Designing a nanobody against a bacterial DUF721 protein

The target is a bacterial protein containing a DUF721 domain. Its binding site is a helical surface that mixes nonpolar and charged side chains.

Target sequence: MHRRWMMPETIRGEMRPLGYLIELWASSLGIRKRLLEWRACCLWKEVVGEAIARHATAVGVQEGVLVVRVQSAPWRNELFFMKSDIVDKVNRKVGRKVIKDIRFIQ

Starting nanobody: QVQLVESGGGLVQAGGSLRLSCAASGSTISRFAVGWYRQAPGKQRDFLAVIFPAGATDYADSVKGRFTISRDNAKNTAYLQMNSLKVEDTAVYYCAAKNLSEGGYDYWGQGTQVTVSS

The two are predicted to dock like this:
Amino acid sequence: MHRRWMMPETIRGEMRPLGYLIELWASSLGIRKRLLEWRACCLWKEVVGEAIARHATAVGVQEGVLVVRVQSAPWRNELFFMKSDIVDKVNRKVGRKVIKDIRFIQ
Amino acid sequence: QVQLVESGGGLVQAGGSLRLSCAASGSTISRFAVGWYRQAPGKQRDFLAVIFPAGATDYADSVKGRFTISRDNAKNTAYLQMNSLKVEDTAVYYCAAKNLSEGGYDYWGQGTQVTVSS
């Protein structure tokens, strides 16, 4: 018994349950990802402001793509102009890069 | 640094029209959203209209159909065409500009008086 901290060797002794822990960890990451995507969707009005929110509604997130419904062609064109700024603001408010693009639908 | 100067205000009869101008100097406002607001004595400043860089617009319900916002980027100027004016439209009218790309600074003009007589 030379050093109290023999933790590296003891930690390796858990290797057999590691596959189970990796699956639990991966499942919680999937839940966390969906929660962060939901938060990104809910931040739409705060990020873009009332004027834009009256003409464009966030309806969901699909594989990191924020889906926004916009029926007006002028507003769809305007939002294409603003896309990268909106993505950056949403991700900053969420606290990590959850959204990589915005897709506009009718 | 952007300076905004409103002009075109004055006295007008009810039912009449005025066109307000918001001339910008210091920098181009082509990438700014430009809005018009008004404030009557003792009241809060009210939103009227906004125009975005690519030309999309939004209006307050109280002025929709009577007021039209426009911009001329070559002249670095925005306009508010006010038709069918009512006594209730009497106020100081302000333009404001916000850069949508960065910072989000609000620049305000000093205001122009519009008085609508019955």

Residues are numbered sequentially along each chain, not by an antibody scheme. Every structure and every shift in binding here comes from computation, not measurement.

The starting binder engages the site through CDR2. Its Phe52 rests against target Ala51, Ile52, Trp75 and Glu78. Binder Ala54, Gly55 and Ala56 make backbone hydrogen bonds to target Glu78, as binder Thr57 does to target Trp75. Binder Asp58 pairs with target Arg54 and His55.

1. What does L100W in CDR3 do to the starting design? Prediction: it comes out far ahead. Binder Leu100 only grazes target Met82, Asp85 and Lys89, whereas tryptophan settles against target Val48, Met82, Ile86 and Lys89. Its broad ring probably covers a largely nonpolar patch that leucine hardly reaches. This design becomes the running best.

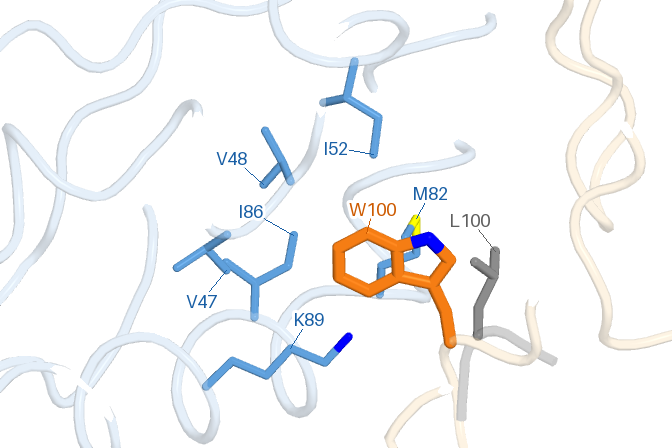
L100W, with the old side chain in gray, the new one in orange, and target Val47, Val48, Ile52, Met82, Ile86 and Lys89 in blue. Only one of the repeated predictions is pictured each time, with dashes for its possible hydrogen bonds; some don't hold up in repeat predictions, and the text doesn't count them.

2. How does A56N in CDR2 fare? Prediction: it falls behind the running best. Asparagine adds hydrogen bonds to target Glu78 and the backbone of target Pro74. However, binder Thr57 loses its bond to target Trp75, and binder Asp58 no longer rests against target His55. Making room for the larger side chain may displace its neighbors.

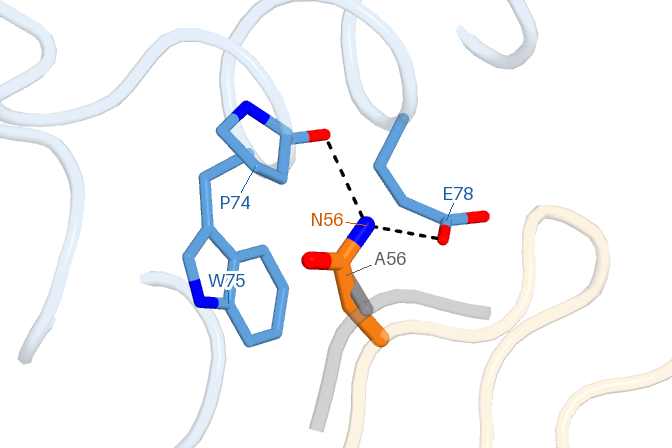
A56N beside target Pro74, Trp75 and Glu78.

3. What about A54T/S101R? Prediction: the pair is very harmful. Beforehand, binder Ala54 lies against target Glu78 and binder Ser101 skims target Asp85. Afterward, the nanobody cannot be placed reliably, so contacts cannot tell us which mutation is responsible.

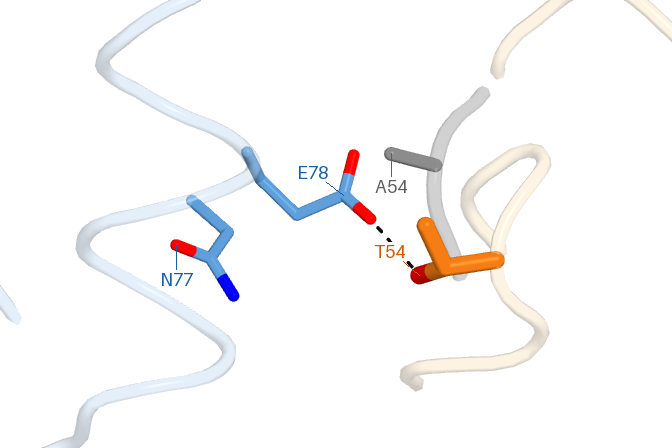
A54T with target Asn77 and Glu78.

4. Does S101G change anything? Prediction: it is harmless but brings no gain, and the running best stays. A faint contact with target Asp85 gives way to a faint one with target Lys89, suggesting that the serine side chain contributes little.

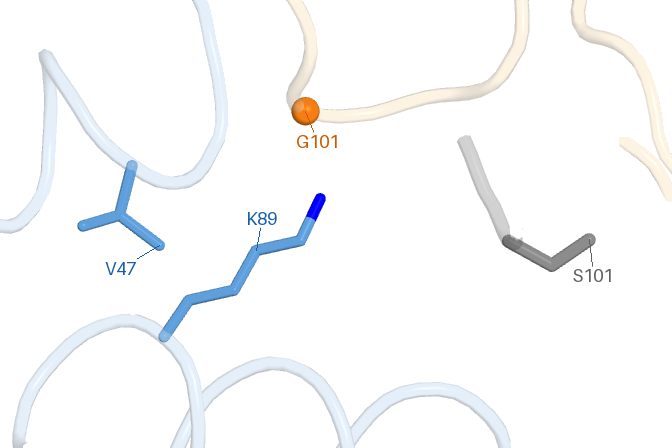
S101G near target Val47 and Lys89, with the old binder laid onto the new pose.

5. Where does A54S land? Prediction: far behind, with no dependable model of the complex. Serine merely adds a hydroxyl to the binder alanine that touches target Glu78. A polar group so near the backbone may be costly to bury or may disturb the loop's hydrogen bonds, which could also apply to threonine in trial 3.

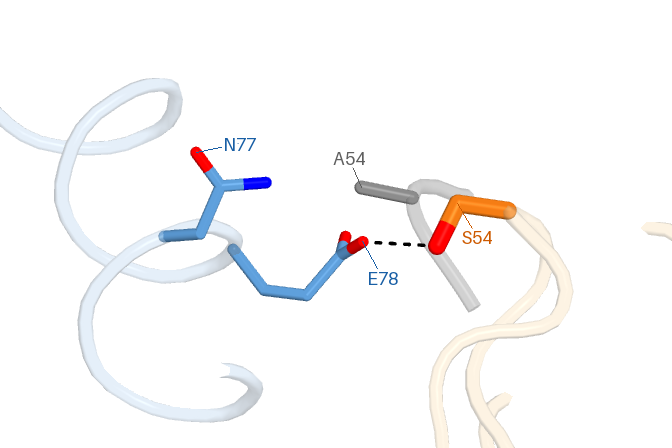
A54S with target Asn77 and Glu78.

6. What follows from P53R/A56V? Prediction: a large setback. Binder Arg53 gains a backbone hydrogen bond to target Glu78, and binder Val56 touches target Pro74, Trp75 and Glu78. Yet the backbone bonds from binder position 56 to target Glu78 and from binder Thr57 to target Trp75 disappear. Either losing the rigid proline or adding a branched valine could distort the loop.

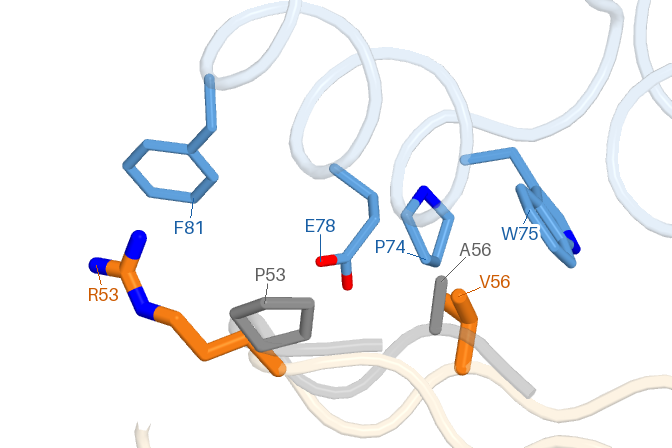
P53R/A56V among target Pro74, Trp75, Glu78 and Phe81.

7. How does D58T/S101K compare with the running best? Prediction: it comes out behind. Threonine keeps binder Asp58's contacts with target Ala51 and His55 but cannot form its salt bridge to target Arg54. Binder Lys101 now leans on target Asp85. The lost charge pair is a plausible cause, although this trial does not separate the mutations.

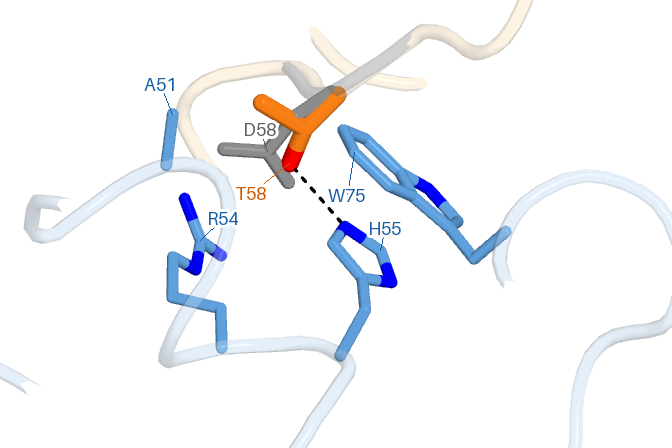
D58T with target Ala51, Arg54, His55 and Trp75.

8. What happens when W100Y exchanges one aromatic ring for another? Prediction: the designs finish about level, and tryptophan stays. Tyrosine retains close contact with target Met82 but not with target Val48, Ile86 or Lys89. The contacts do not explain the tie, though an aromatic ring against that methionine may supply much of the benefit.

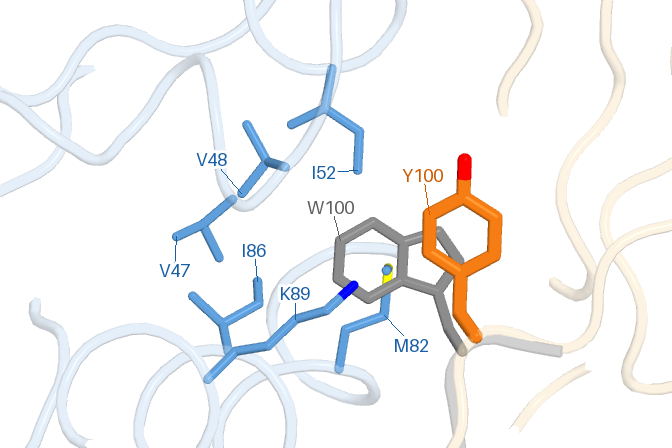
W100Y with target Val47, Val48, Ile52, Met82, Ile86 and Lys89.

9. What is the effect of A54L/T57A? Prediction: the pair is helpful, and both mutations enter the running best. Binder Leu54 keeps the backbone bond to target Glu78 and extends to target Asn77 and Phe81. Binder Ala57 gives up the bond to target Trp75, while binder Ala56 gains contact with target Pro74. Leucine's added nonpolar contact may be the reason, but neither mutation is tested alone.

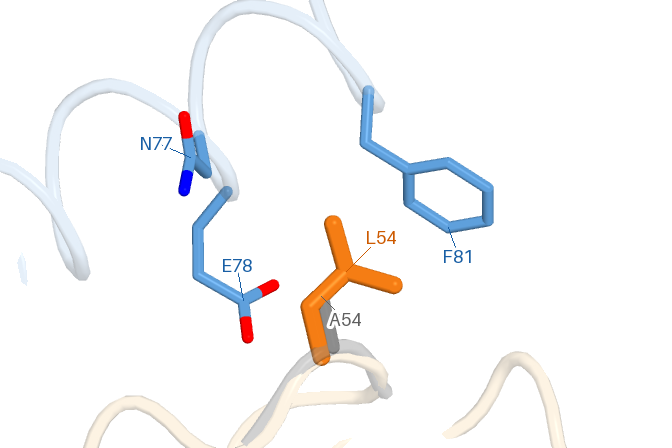
A54L beside target Asn77, Glu78 and Phe81.

10. And leucine a little further along, in A56L? Prediction: it is very harmful. Position 56 keeps its contacts, binder Arg31 gains a salt bridge to target Asp85 and a bond to target Phe81's backbone, and binder Pro53 meets target Met82. But binder Asp58 lets go of target Ala51 and His55. The extra bulk seems to tilt the nanobody away from that side of the site.

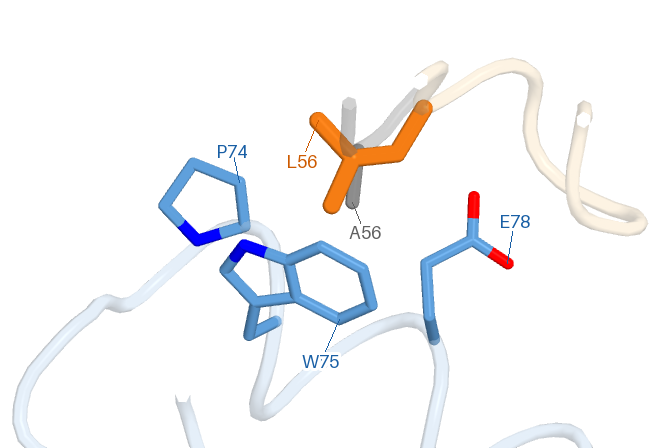
A56L with target Pro74, Trp75 and Glu78.

11. How does D58N/G103R turn out? Prediction: it trails the running best. Binder Asn58 hydrogen-bonds to target Arg54 and His55 but lacks the salt bridge. Binder Gly103 only brushes target Lys89, whereas arginine puts a positive charge near target Arg92. Elsewhere, binder Arg31 pairs with target Asp85, while binder Ala56 and Trp100 lose target Pro74 and Ile86, respectively. Lost attraction and added repulsion could both contribute.

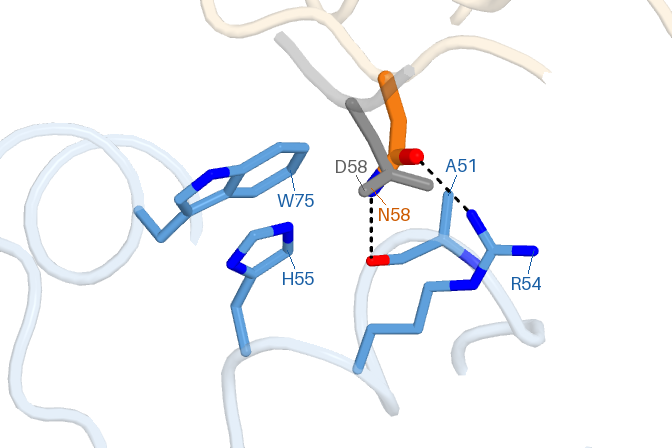
D58N with target Ala51, Arg54, His55 and Trp75.

12. What does V50I/F52K do? Prediction: it drops far behind, leaving the binding arrangement uncertain. Binder Val50 has only a glancing contact with target Ala51, but binder Phe52 nestles among target Ala51, Ile52, Trp75, Glu78 and Met82. Putting a charge in this mostly nonpolar pocket is the likelier problem, though isoleucine may share the blame.

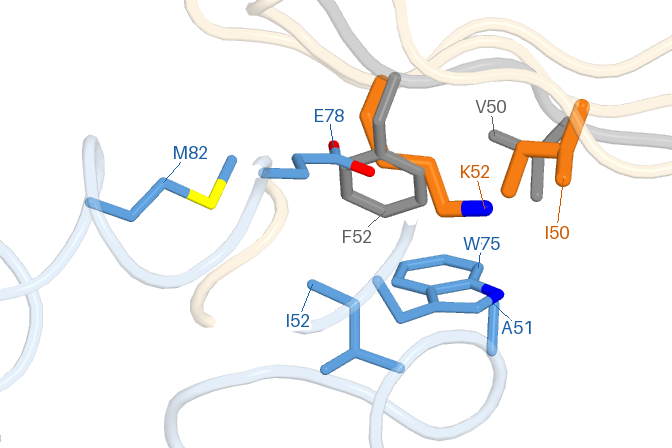
V50I/F52K with target Ala51, Ile52, Trp75, Glu78 and Met82.

13. How does the design respond to A56W? Prediction: the mutation is severely harmful, and no trustworthy placement emerges. Binder Ala56 fits against target Pro74, Trp75 and Glu78. Together with the asparagine and leucine results, this suggests a space suited only to a small side chain.

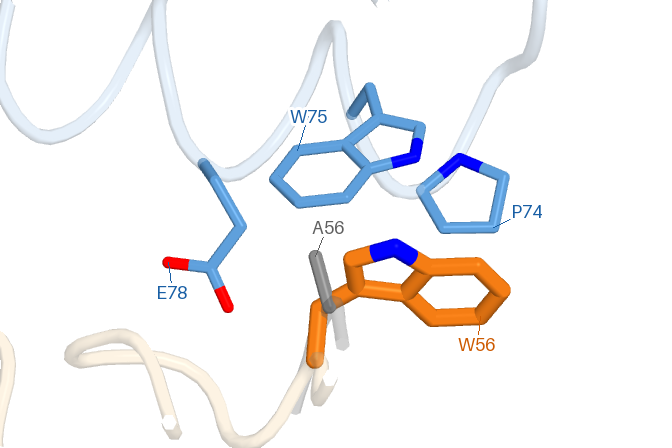
A56W with target Pro74, Trp75 and Glu78.

14. What comes of the charge reversal K98D in CDR3? Prediction: it comes out ahead and joins the running best. Neither residue touches the target consistently, and binder Leu54 and Ala56 lose contact with target Asn77 and Pro74, respectively. Contacts therefore do not explain the gain. A more negative binder may suit this lysine- and arginine-rich target, or the loop's shape may shift.

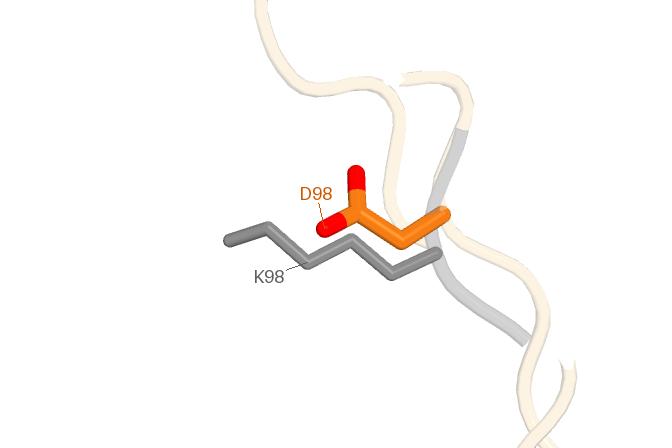
K98D, with no target residue close enough to be drawn.

15. What if D58A trims the side chain? Prediction: it is harmful. Alanine still touches target Ala51 but loses the salt bridge to target Arg54 and the contact and hydrogen bond with target His55. This single mutation isolates the value of binder Asp58, which trials 7 and 11 only suggest.

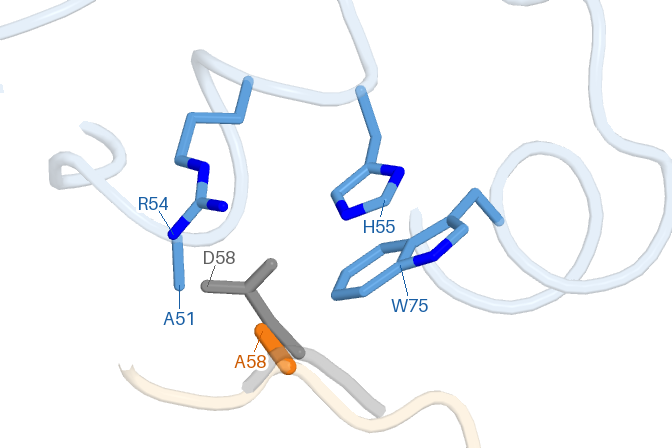
D58A with target Ala51, Arg54, His55 and Trp75.

16. Where does L54R/D58V finish? Prediction: far behind, with the complex too uncertain to interpret. Valine cannot reproduce binder Asp58's polar bonds to target Arg54 and His55. Arginine in place of binder Leu54, beside target Glu78 and Phe81, may add to the damage, but its share is unknown.

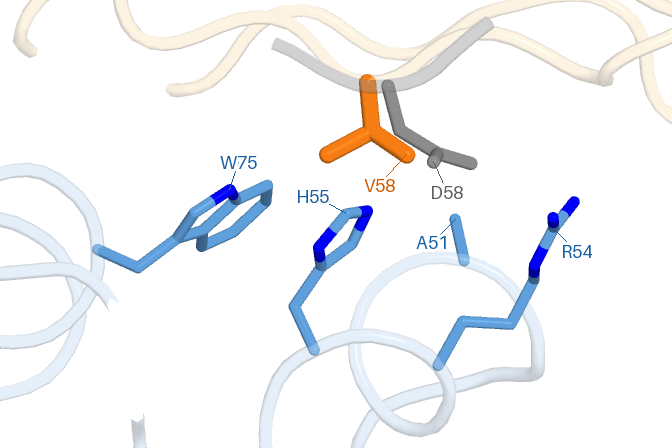
D58V with target Ala51, Arg54, His55 and Trp75.

17. Does A57V make a difference? Prediction: essentially none, so alanine stays. Binder Ala57 makes only light contact with target His55 and Trp75, and valine restores the backbone hydrogen bond to the latter. That bond alone seems to matter little here.

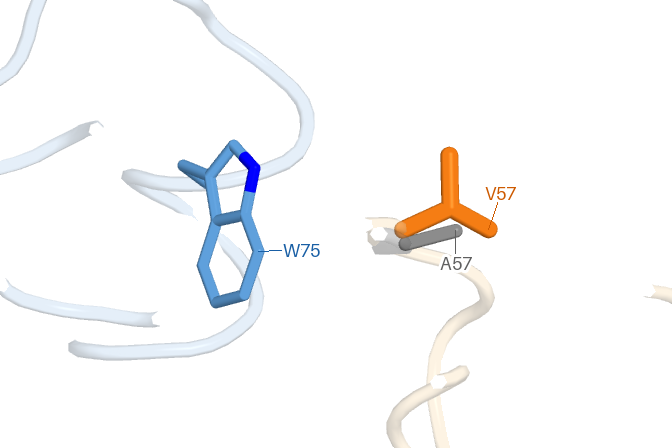
A57V beside target Trp75.

18. What results from F52S/P53T? Prediction: the pair is strongly harmful, and the nanobody has no convincing position on the target. Serine removes the ring lying against target Ile52, Trp75, Glu78 and Met82, while threonine replaces the proline touching target Phe81. An emptied pocket and a looser loop are both possible causes.

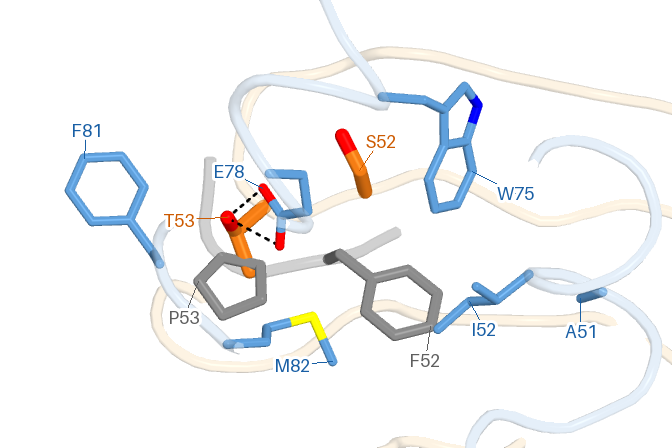
F52S/P53T with target Ala51, Ile52, Trp75, Glu78, Phe81 and Met82.

19. How does L54K fare? Prediction: it is harmless without being helpful, and leucine is retained. Lysine preserves the backbone bond to target Glu78 and the contacts with target Glu78 and Phe81. Its long hydrocarbon stem probably stands in for leucine, carrying its polar end farther from the backbone than serine can.

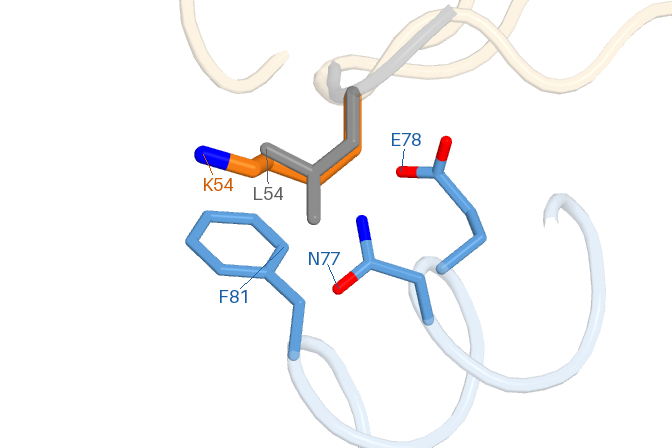
L54K beside target Asn77, Glu78 and Phe81.

The overall best design carries A54L/T57A/K98D/L100W. It comes out far ahead of the start in the prediction, and its interface is modelled with confidence.

Final sequence: QVQLVESGGGLVQAGGSLRLSCAASGSTISRFAVGWYRQAPGKQRDFLAVIFPLGAADYADSVKGRFTISRDNAKNTAYLQMNSLKVEDTAVYYCAADNWSEGGYDYWGQGTQVTVSS

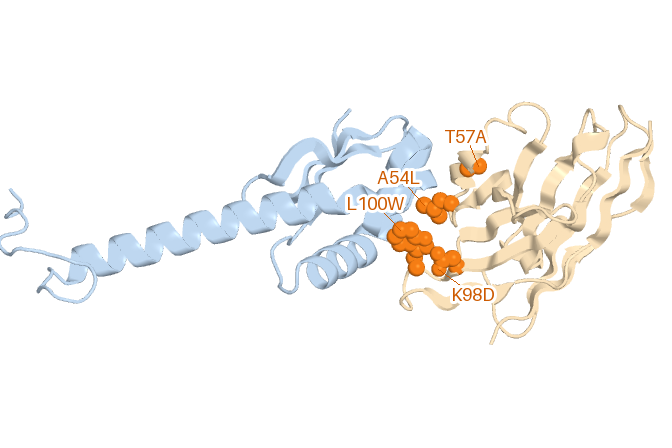
The whole final complex, with the target in pale blue, the binder in pale orange and the side chains that differ from the start as orange spheres.

What does this target want from a binder? The predictions favor aromatic anchors: phenylalanine at binder position 52, against target Ile52, Trp75 and Met82, and tryptophan or tyrosine at binder position 100, also against target Met82. They favor a CDR2 backbone that hydrogen-bonds to target Glu78 through binder positions 54 to 56, with leucine or lysine at 54 reaching target Phe81 and a small alanine at 56. Aspartate is preferred at binder position 58, facing target Arg54 and His55, and it also does better than lysine at binder position 98, without steady contact. Binder positions 57 and 101 tolerate modest changes.

The predictions argue against serine at binder position 54, larger side chains at 56 and removing the negative charge at 58. Replacing binder Phe52 or Pro53, or placing a positive charge near target Arg92, also looks risky, although that evidence comes only from paired mutations.